The target is PSMG3 from Flustrina, possibly a single domain of the protein.

Target sequence: MPEHSEPIQKCVVVNAIPTNLLCQEFEDKYLMIVTQHRKLGTLTLVTEDAALPHSDNVKTYTMQVVLGADNEVTQVIARQFAQTCKVKKPVLVASALKDSSREVVKLICAELDQLQHAESAVSS

Starting minibinder sequence: GPIEELERAVRRTLQLLRDAPSVSRQIISMIVEYIAEFFKEHNMSEEERHAIFDRMEKVVREERPDLVELFREMRREYFASQ

In silico complex, binder last:
């Protein structure tokens, strides 16, 4: 068995904008790419924080911008994309959106969910 | 300083994505765009931009020698768009 999966990817139209999605699992991390054109993206590392006693299953995340603009909107979006991840690894999110509205982000998360569900059911 | 911080960010990006050959063009594109934003932020002269690109090309050669020619291509495209 390979030590990491092959990349899974698709291009979907989200609110009239072509959106390229890529997911790939590695030994030490998970890669997630979401781009609506080949413009400047931000690379953010998202890690799930260690659970605290009596946290009531509230999960928290630490976002660290590796490359690109360090702003709250970008980090929130990276966290939302990373939350679709099915594996317990740091998630490296590369994102470049033309439209970062709540509606578009929600639709992209649904597409990421579907893409990753297909991976867990079949070898890519 | 800020150039050392830029170098560190580029190097870390290349290291974190070393095992992702299917996205090589996307990786280099993100790096070159980040370098271009750095030039705008610091009001770099043309001579300084060439020197910084030379320095970053060395980083690409050290971390991902297979991507050096792609980096050079995108570097050329950057200057052509000036």

All structures and binding effects described here are computed predictions, not experimental measurements.

## Trial 1: Position 26

The substitution p.Gln26Leu is predicted to leave binding about the same as in the template, the best design so far, which here is the starting sequence. Gln26, in the binder's second helix, only grazes target Arg38, whereas leucine rests against Ile33 on a target strand. Binder Val23 also gains contact with target Leu31, and binder Met30 with target Ala94. These nonpolar pairings look chemically suitable, yet they bring no clear advantage, and the substitution is not kept.

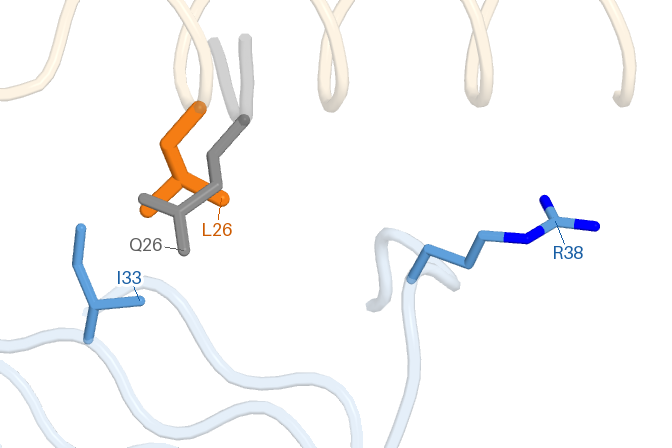
The p.Gln26Leu site with target Ile33 and Arg38, showing the old side chain in gray, the new one in orange and target residues in blue. Only one of the repeated predictions is pictured each time, with dashes for its possible hydrogen bonds; some don't hold up in repeat predictions, and the text doesn't count them.

## Trial 2: Position 9

Predicted binding is greatly impaired by p.Ala9Phe. Ala9, in the binder's first helix, lies at the edge of contact with target strand residues Val66 and Leu67. With phenylalanine, the binder can no longer be placed reliably on the target. The ring may be too large for the space beside the strand, although no dependable structure shows this. Alanine stays.

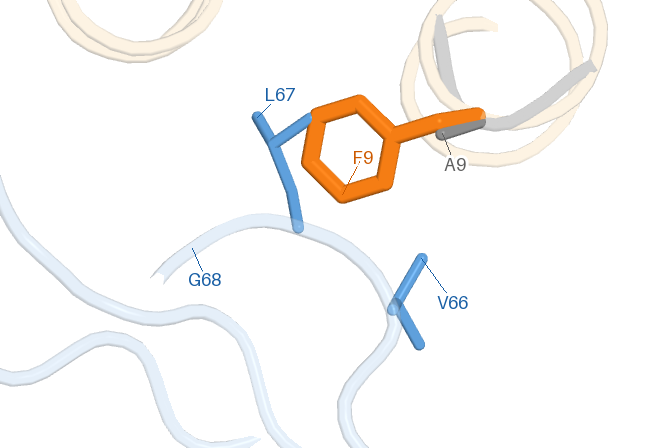
The p.Ala9Phe variant laid onto the template's pose, beside target Val66, Leu67 and Gly68.

## Trial 3: Position 22

The substitution p.Ser22His is predicted to improve binding. Binder Ser22, in the loop between the first two helices, brushes target Leu22, while histidine makes similarly light contact with target Gln24. An imidazole ring reaches farther than a hydroxyl and could suit a polar amide partner. However, binder Asp19 also comes near target Asp28, a normally unfavorable pairing of negative charges, so the contacts do not readily explain the gain. This variant becomes the template.

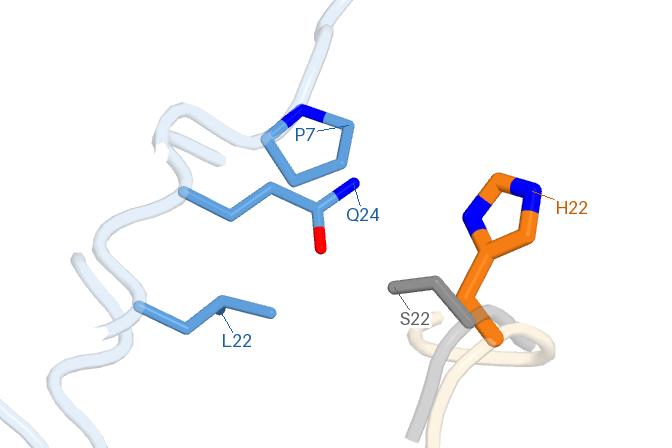
The p.Ser22His site with target Pro7, Leu22 and Gln24.

## Trial 4: Position 9

With p.Ala9His, the model predicts impaired binding. Where binder Ala9 only skims target Val66 and Leu67, histidine forms a hydrogen bond to the Val66 backbone. The bond evidently does not pay for the change. Taken with the phenylalanine result, this suggests that a ring is hard to accommodate here, even a polar one. The template is unchanged.

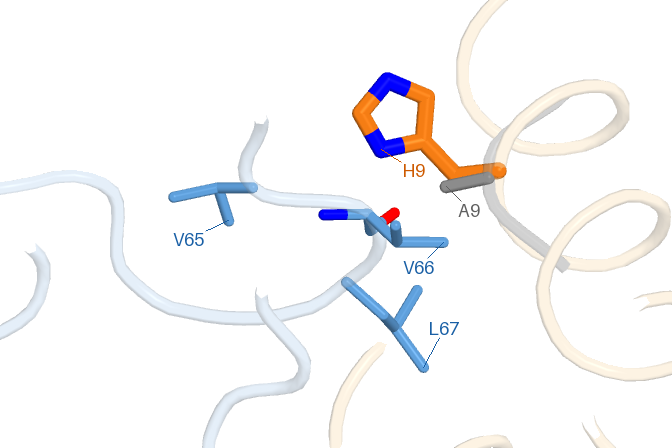
The p.Ala9His site with target Val65, Val66 and Leu67.

## Trial 5: Position 31

The substitution p.Ile31Trp is predicted to impair binding severely. Ile31, in the binder's second helix, has only marginal contact with target Leu67, and the tryptophan variant yields no trustworthy arrangement of the complex. The large indole might crowd the interface or disturb the binder's own helices. Isoleucine is retained.

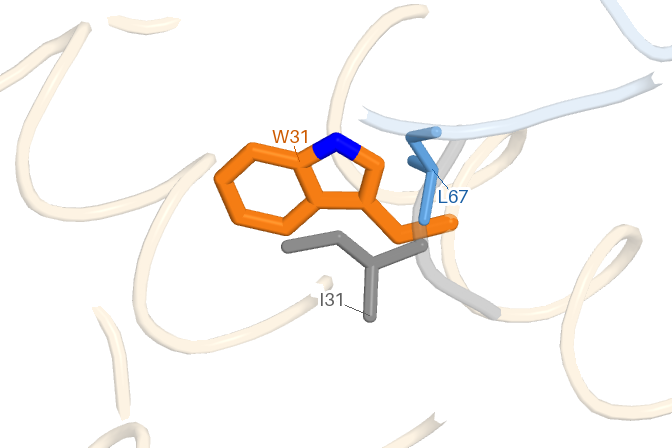
The p.Ile31Trp variant laid onto the template's pose, near target Leu67.

## Trial 6: Position 16

A large impairment of binding is predicted for p.Leu16Phe. Leu16, in the binder's first helix, sits against target Val66 and Leu92 and makes a backbone hydrogen bond with target Lys29. Phenylalanine preserves that bond and the Val66 contact, but exchanges Leu92 for target Leu45. Both side chains are hydrophobic, so the likely difference is shape: branched leucine seems to fit between Val66 and Leu92 in a way that a flat ring cannot. Leucine stays.

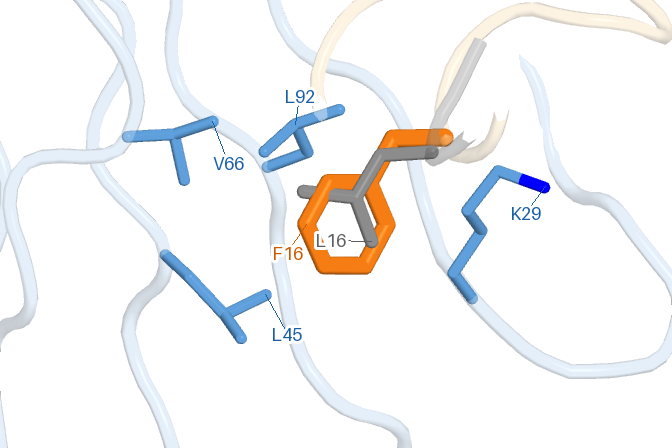
The p.Leu16Phe site with target Lys29, Leu45, Val66 and Leu92.

## Trial 7: Position 9

The substitution p.Ala9Ser has essentially no effect on predicted binding. Serine replaces the binder alanine's faint contacts with a hydrogen bond to the backbone of target Val66, the same partner that histidine found. Since serine is tolerated and both rings are not, small size appears to matter more here than hydrogen bonding. The template keeps Ala9.

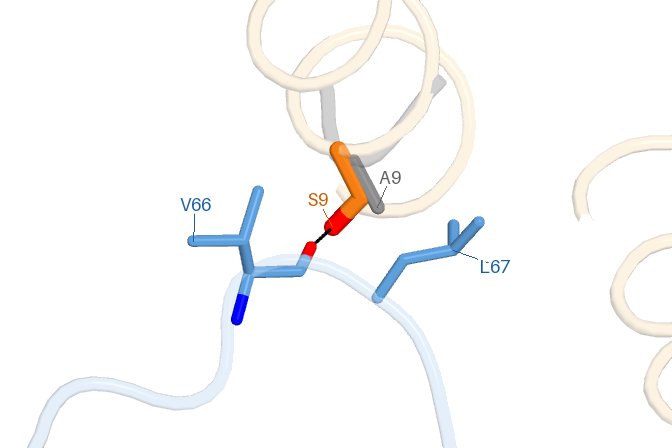
The p.Ala9Ser site with target Val66 and Leu67.

## Trial 8: Position 12

Binding is predicted to be impaired by p.Arg12Tyr. Arg12, in the binder's first helix, lies against target Val66 and donates a hydrogen bond to target Gln64. Tyrosine keeps only the Val66 contact. Arginine's flexible chain can cover a nonpolar surface while its tip reaches a polar partner, a combination that the stiffer tyrosine probably cannot match here. Arginine is retained.

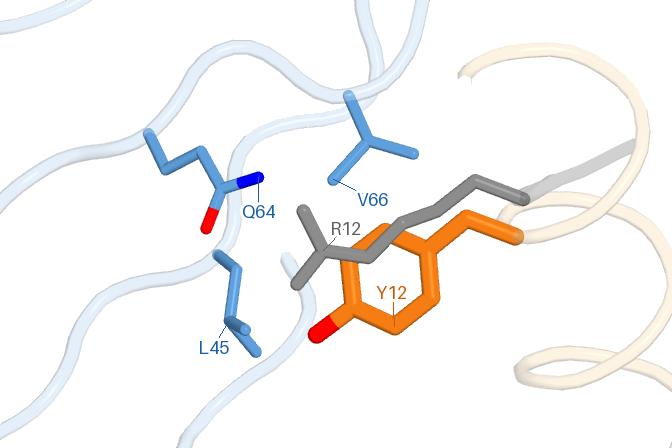
The p.Arg12Tyr site with target Leu45, Gln64 and Val66.

## Trial 9: Position 13

For p.Thr13Met, the prediction is strongly impaired binding. Thr13, in the binder's first helix, nestles against Leu43 on a target strand. Methionine might seem a natural partner for leucine, but the variant's position on the target becomes uncertain. One possibility is that the longer side chain holds the helix away from the strand. Threonine stays.

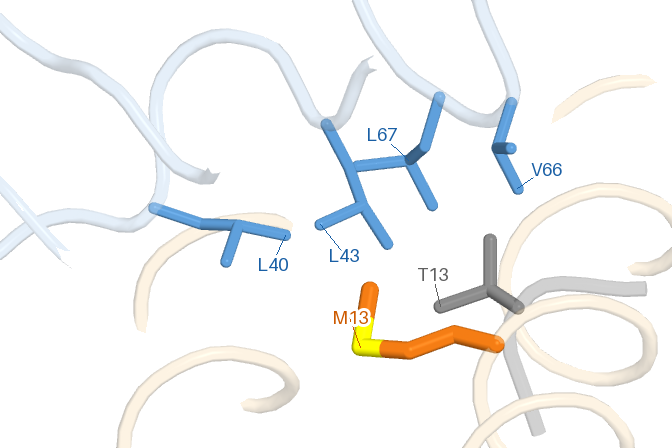
The p.Thr13Met site with target Leu40, Leu43, Val66 and Leu67.

## Trial 10: Position 30

The substitution p.Met30Phe is predicted to impair binding. Met30, in the binder's second helix, rests on target Leu67. Phenylalanine maintains this contact and adds one with Gly41 in a target loop, so no lost partner accounts for the result. Flexible methionine may follow this surface more comfortably than a rigid ring does. The template keeps Met30.

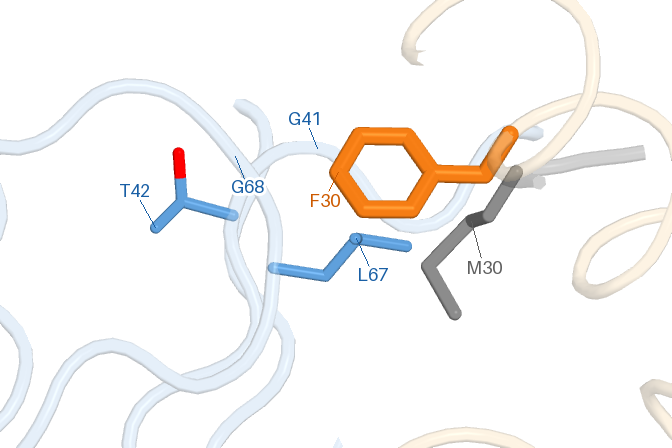
The p.Met30Phe site with target Gly41, Thr42, Leu67 and Gly68.

## Trial 11: Position 31

Predicted binding is about the same with p.Ile31Val. Like isoleucine, valine at this position in the binder's second helix only just reaches target Leu67. The position appears to tolerate the loss of one carbon, though not the bulk of tryptophan. With no clear gain, Ile31 remains.

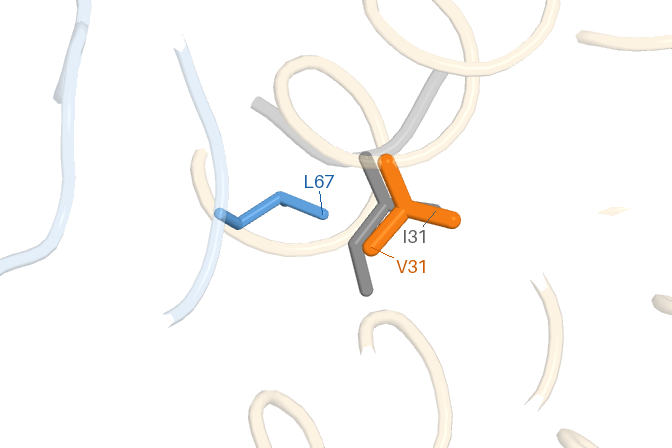
The p.Ile31Val site with target Leu67.

## Trial 12: Position 20

The model predicts that p.Ala20Asn impairs binding greatly. Ala20, in the binder loop after the first helix, lies against Phe26 in a target loop, and so does asparagine. The unchanged partner leaves the size of the effect unexplained. A larger, polar amide may be poorly suited to this aromatic surface, or it may alter the shape of the binder loop. Alanine is retained.

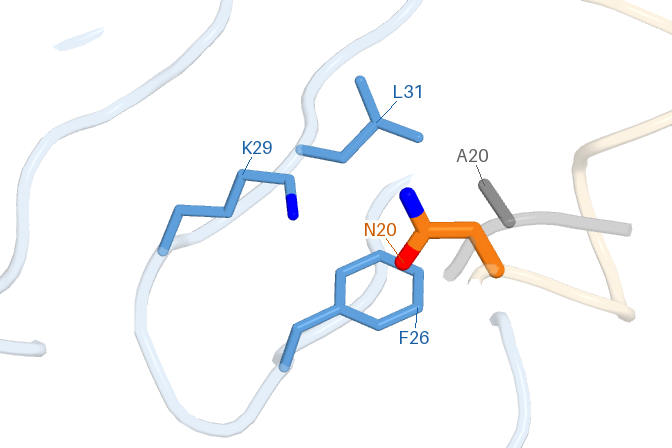
The p.Ala20Asn site with target Phe26, Lys29 and Leu31.

## Trial 13: Position 34

The substitution p.Tyr34Leu is predicted to impair binding substantially. Tyr34, in the binder's second helix, spans target Leu67 and the adjoining loop residue Gly68, whereas leucine reaches only Leu67. Glycine leaves its backbone exposed, offering a surface that a broad ring can cover. Losing that coverage plausibly explains the decline, and tyrosine stays.

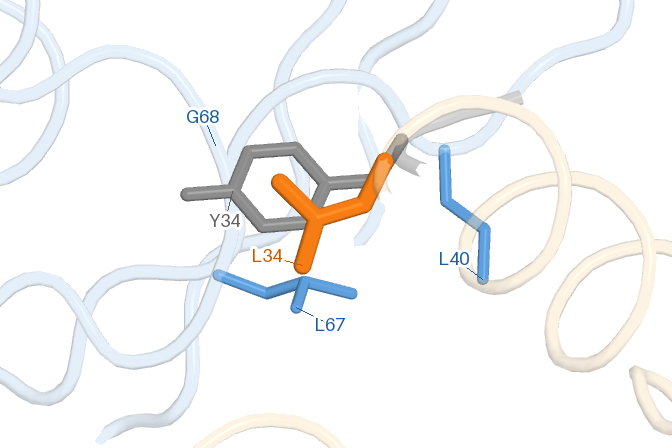
The p.Tyr34Leu site with target Leu40, Leu67 and Gly68.

## Trial 14: Position 26

On the template carrying His22, p.Gln26Leu is predicted to improve binding. Binder Gln26 has no persistent partner on the target, while leucine settles against target Ile33, giving that hydrophobic side chain a matching neighbor. Binder Met30 also gains contact with target Thr42.

The same substitution reached Ile33 in trial 1 without a clear benefit. The two templates differ only at position 22, so His22 may help the binder profit from leucine, although the contacts do not establish how. The variant with His22 and Leu26 becomes the template.

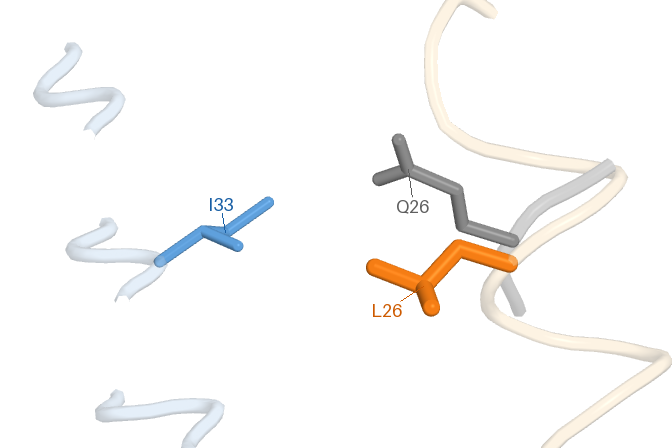
The p.Gln26Leu site with target Ile33.

## Trial 15: Position 13

Predicted binding is heavily impaired by p.Thr13Ile. Isoleucine keeps the binder threonine's contact with target Leu43 and adds target Val66 and Leu67. Meanwhile the binder's second helix changes partners: Met30 trades target Thr42 for Leu40, and binder Glu37 loses its contact with target Leu40.

As with methionine, a larger nonpolar side chain seems to disturb how the binder sits, despite the added local contacts here. Both substitutions also remove threonine's hydroxyl, so size and polarity cannot be separated as causes. Thr13 is retained.

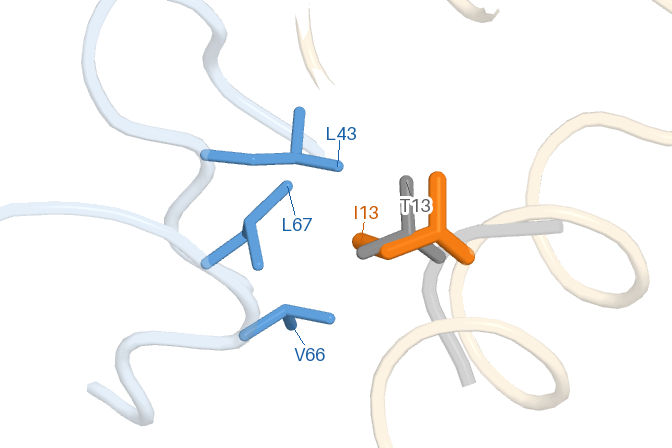
The p.Thr13Ile site with target Leu43, Val66 and Leu67.

## Trial 16: Position 43

The substitution p.Asn43Glu makes no appreciable difference to predicted binding. Neither side chain at this binder loop position maintains contact with the target, so the added negative charge presumably has little to act on. The template keeps Asn43.

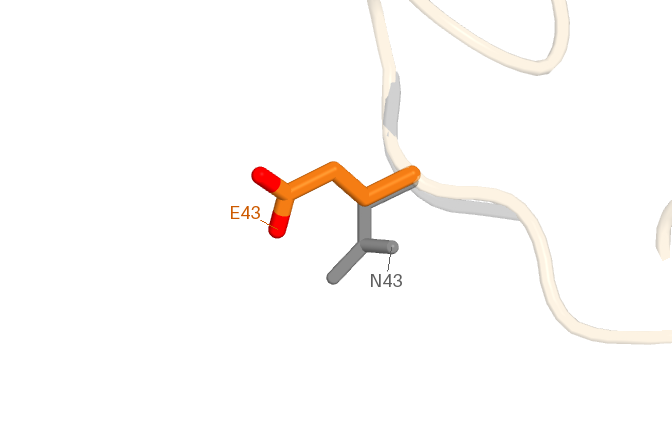
The p.Asn43Glu site, with no target residue close enough to be drawn.

## What the predictions favor

The best design is p.Ser22His/p.Gln26Leu. It is predicted to bind far better than the starting sequence, and its interface is modelled with confidence.

Final sequence: GPIEELERAVRRTLQLLRDAPHVSRLIISMIVEYIAEFFKEHNMSEEERHAIFDRMEKVVREERPDLVELFREMRREYFASQ

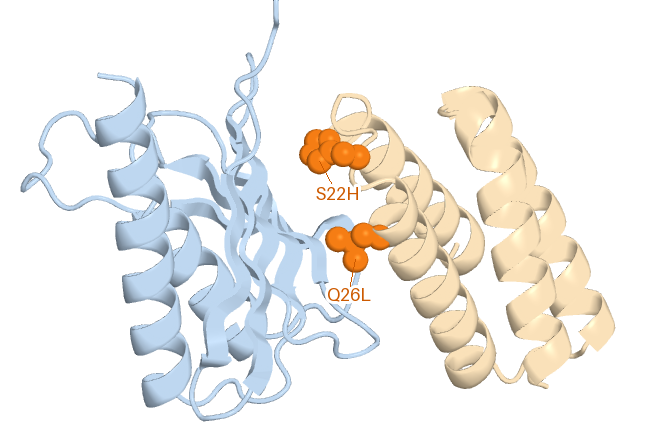
The whole final complex, with the target in pale blue, the binder in pale orange and the side chains that differ from the start as orange spheres.

The predictions favor a closely fitted, largely nonpolar cover for the target's strands. In the binder's first helix, compact Thr13 meets target Leu43, branched Leu16 meets target Val66 and Leu92, and Leu17, which was not varied, meets target Leu31, Leu43 and Leu92. Arginine is preferred to tyrosine at binder position 12, beside target Val66, although its hydrogen bond to Gln64 is absent from the final model.

In the binder loop, small Ala20 is preferred to asparagine, and His22 supplies a polar ring that hydrogen-bonds to target Gln24 in the final complex. Binder Asp19 lies against target Phe26 and forms a salt bridge with target Lys29, while remaining near the negatively charged Asp28.

In the second helix, the predictions favor hydrophobic Leu26, in combination with His22, joining binder Val23 against target Ile33. They also favor flexible Met30 across target Thr42, Leu43 and Leu67, and aromatic Tyr34 over target Leu67 and Gly68. Binder Glu33 and Glu37, both untested, engage the target loop at Lys39 and Leu40.

The changes to avoid, by these predictions, are rings at binder positions 9, 16, 30 and 31, larger nonpolar side chains at 13, and leucine in place of the ring at 34. This target appears to reward side chains that match the available space, and an extra contact or hydrogen bond alone is not enough.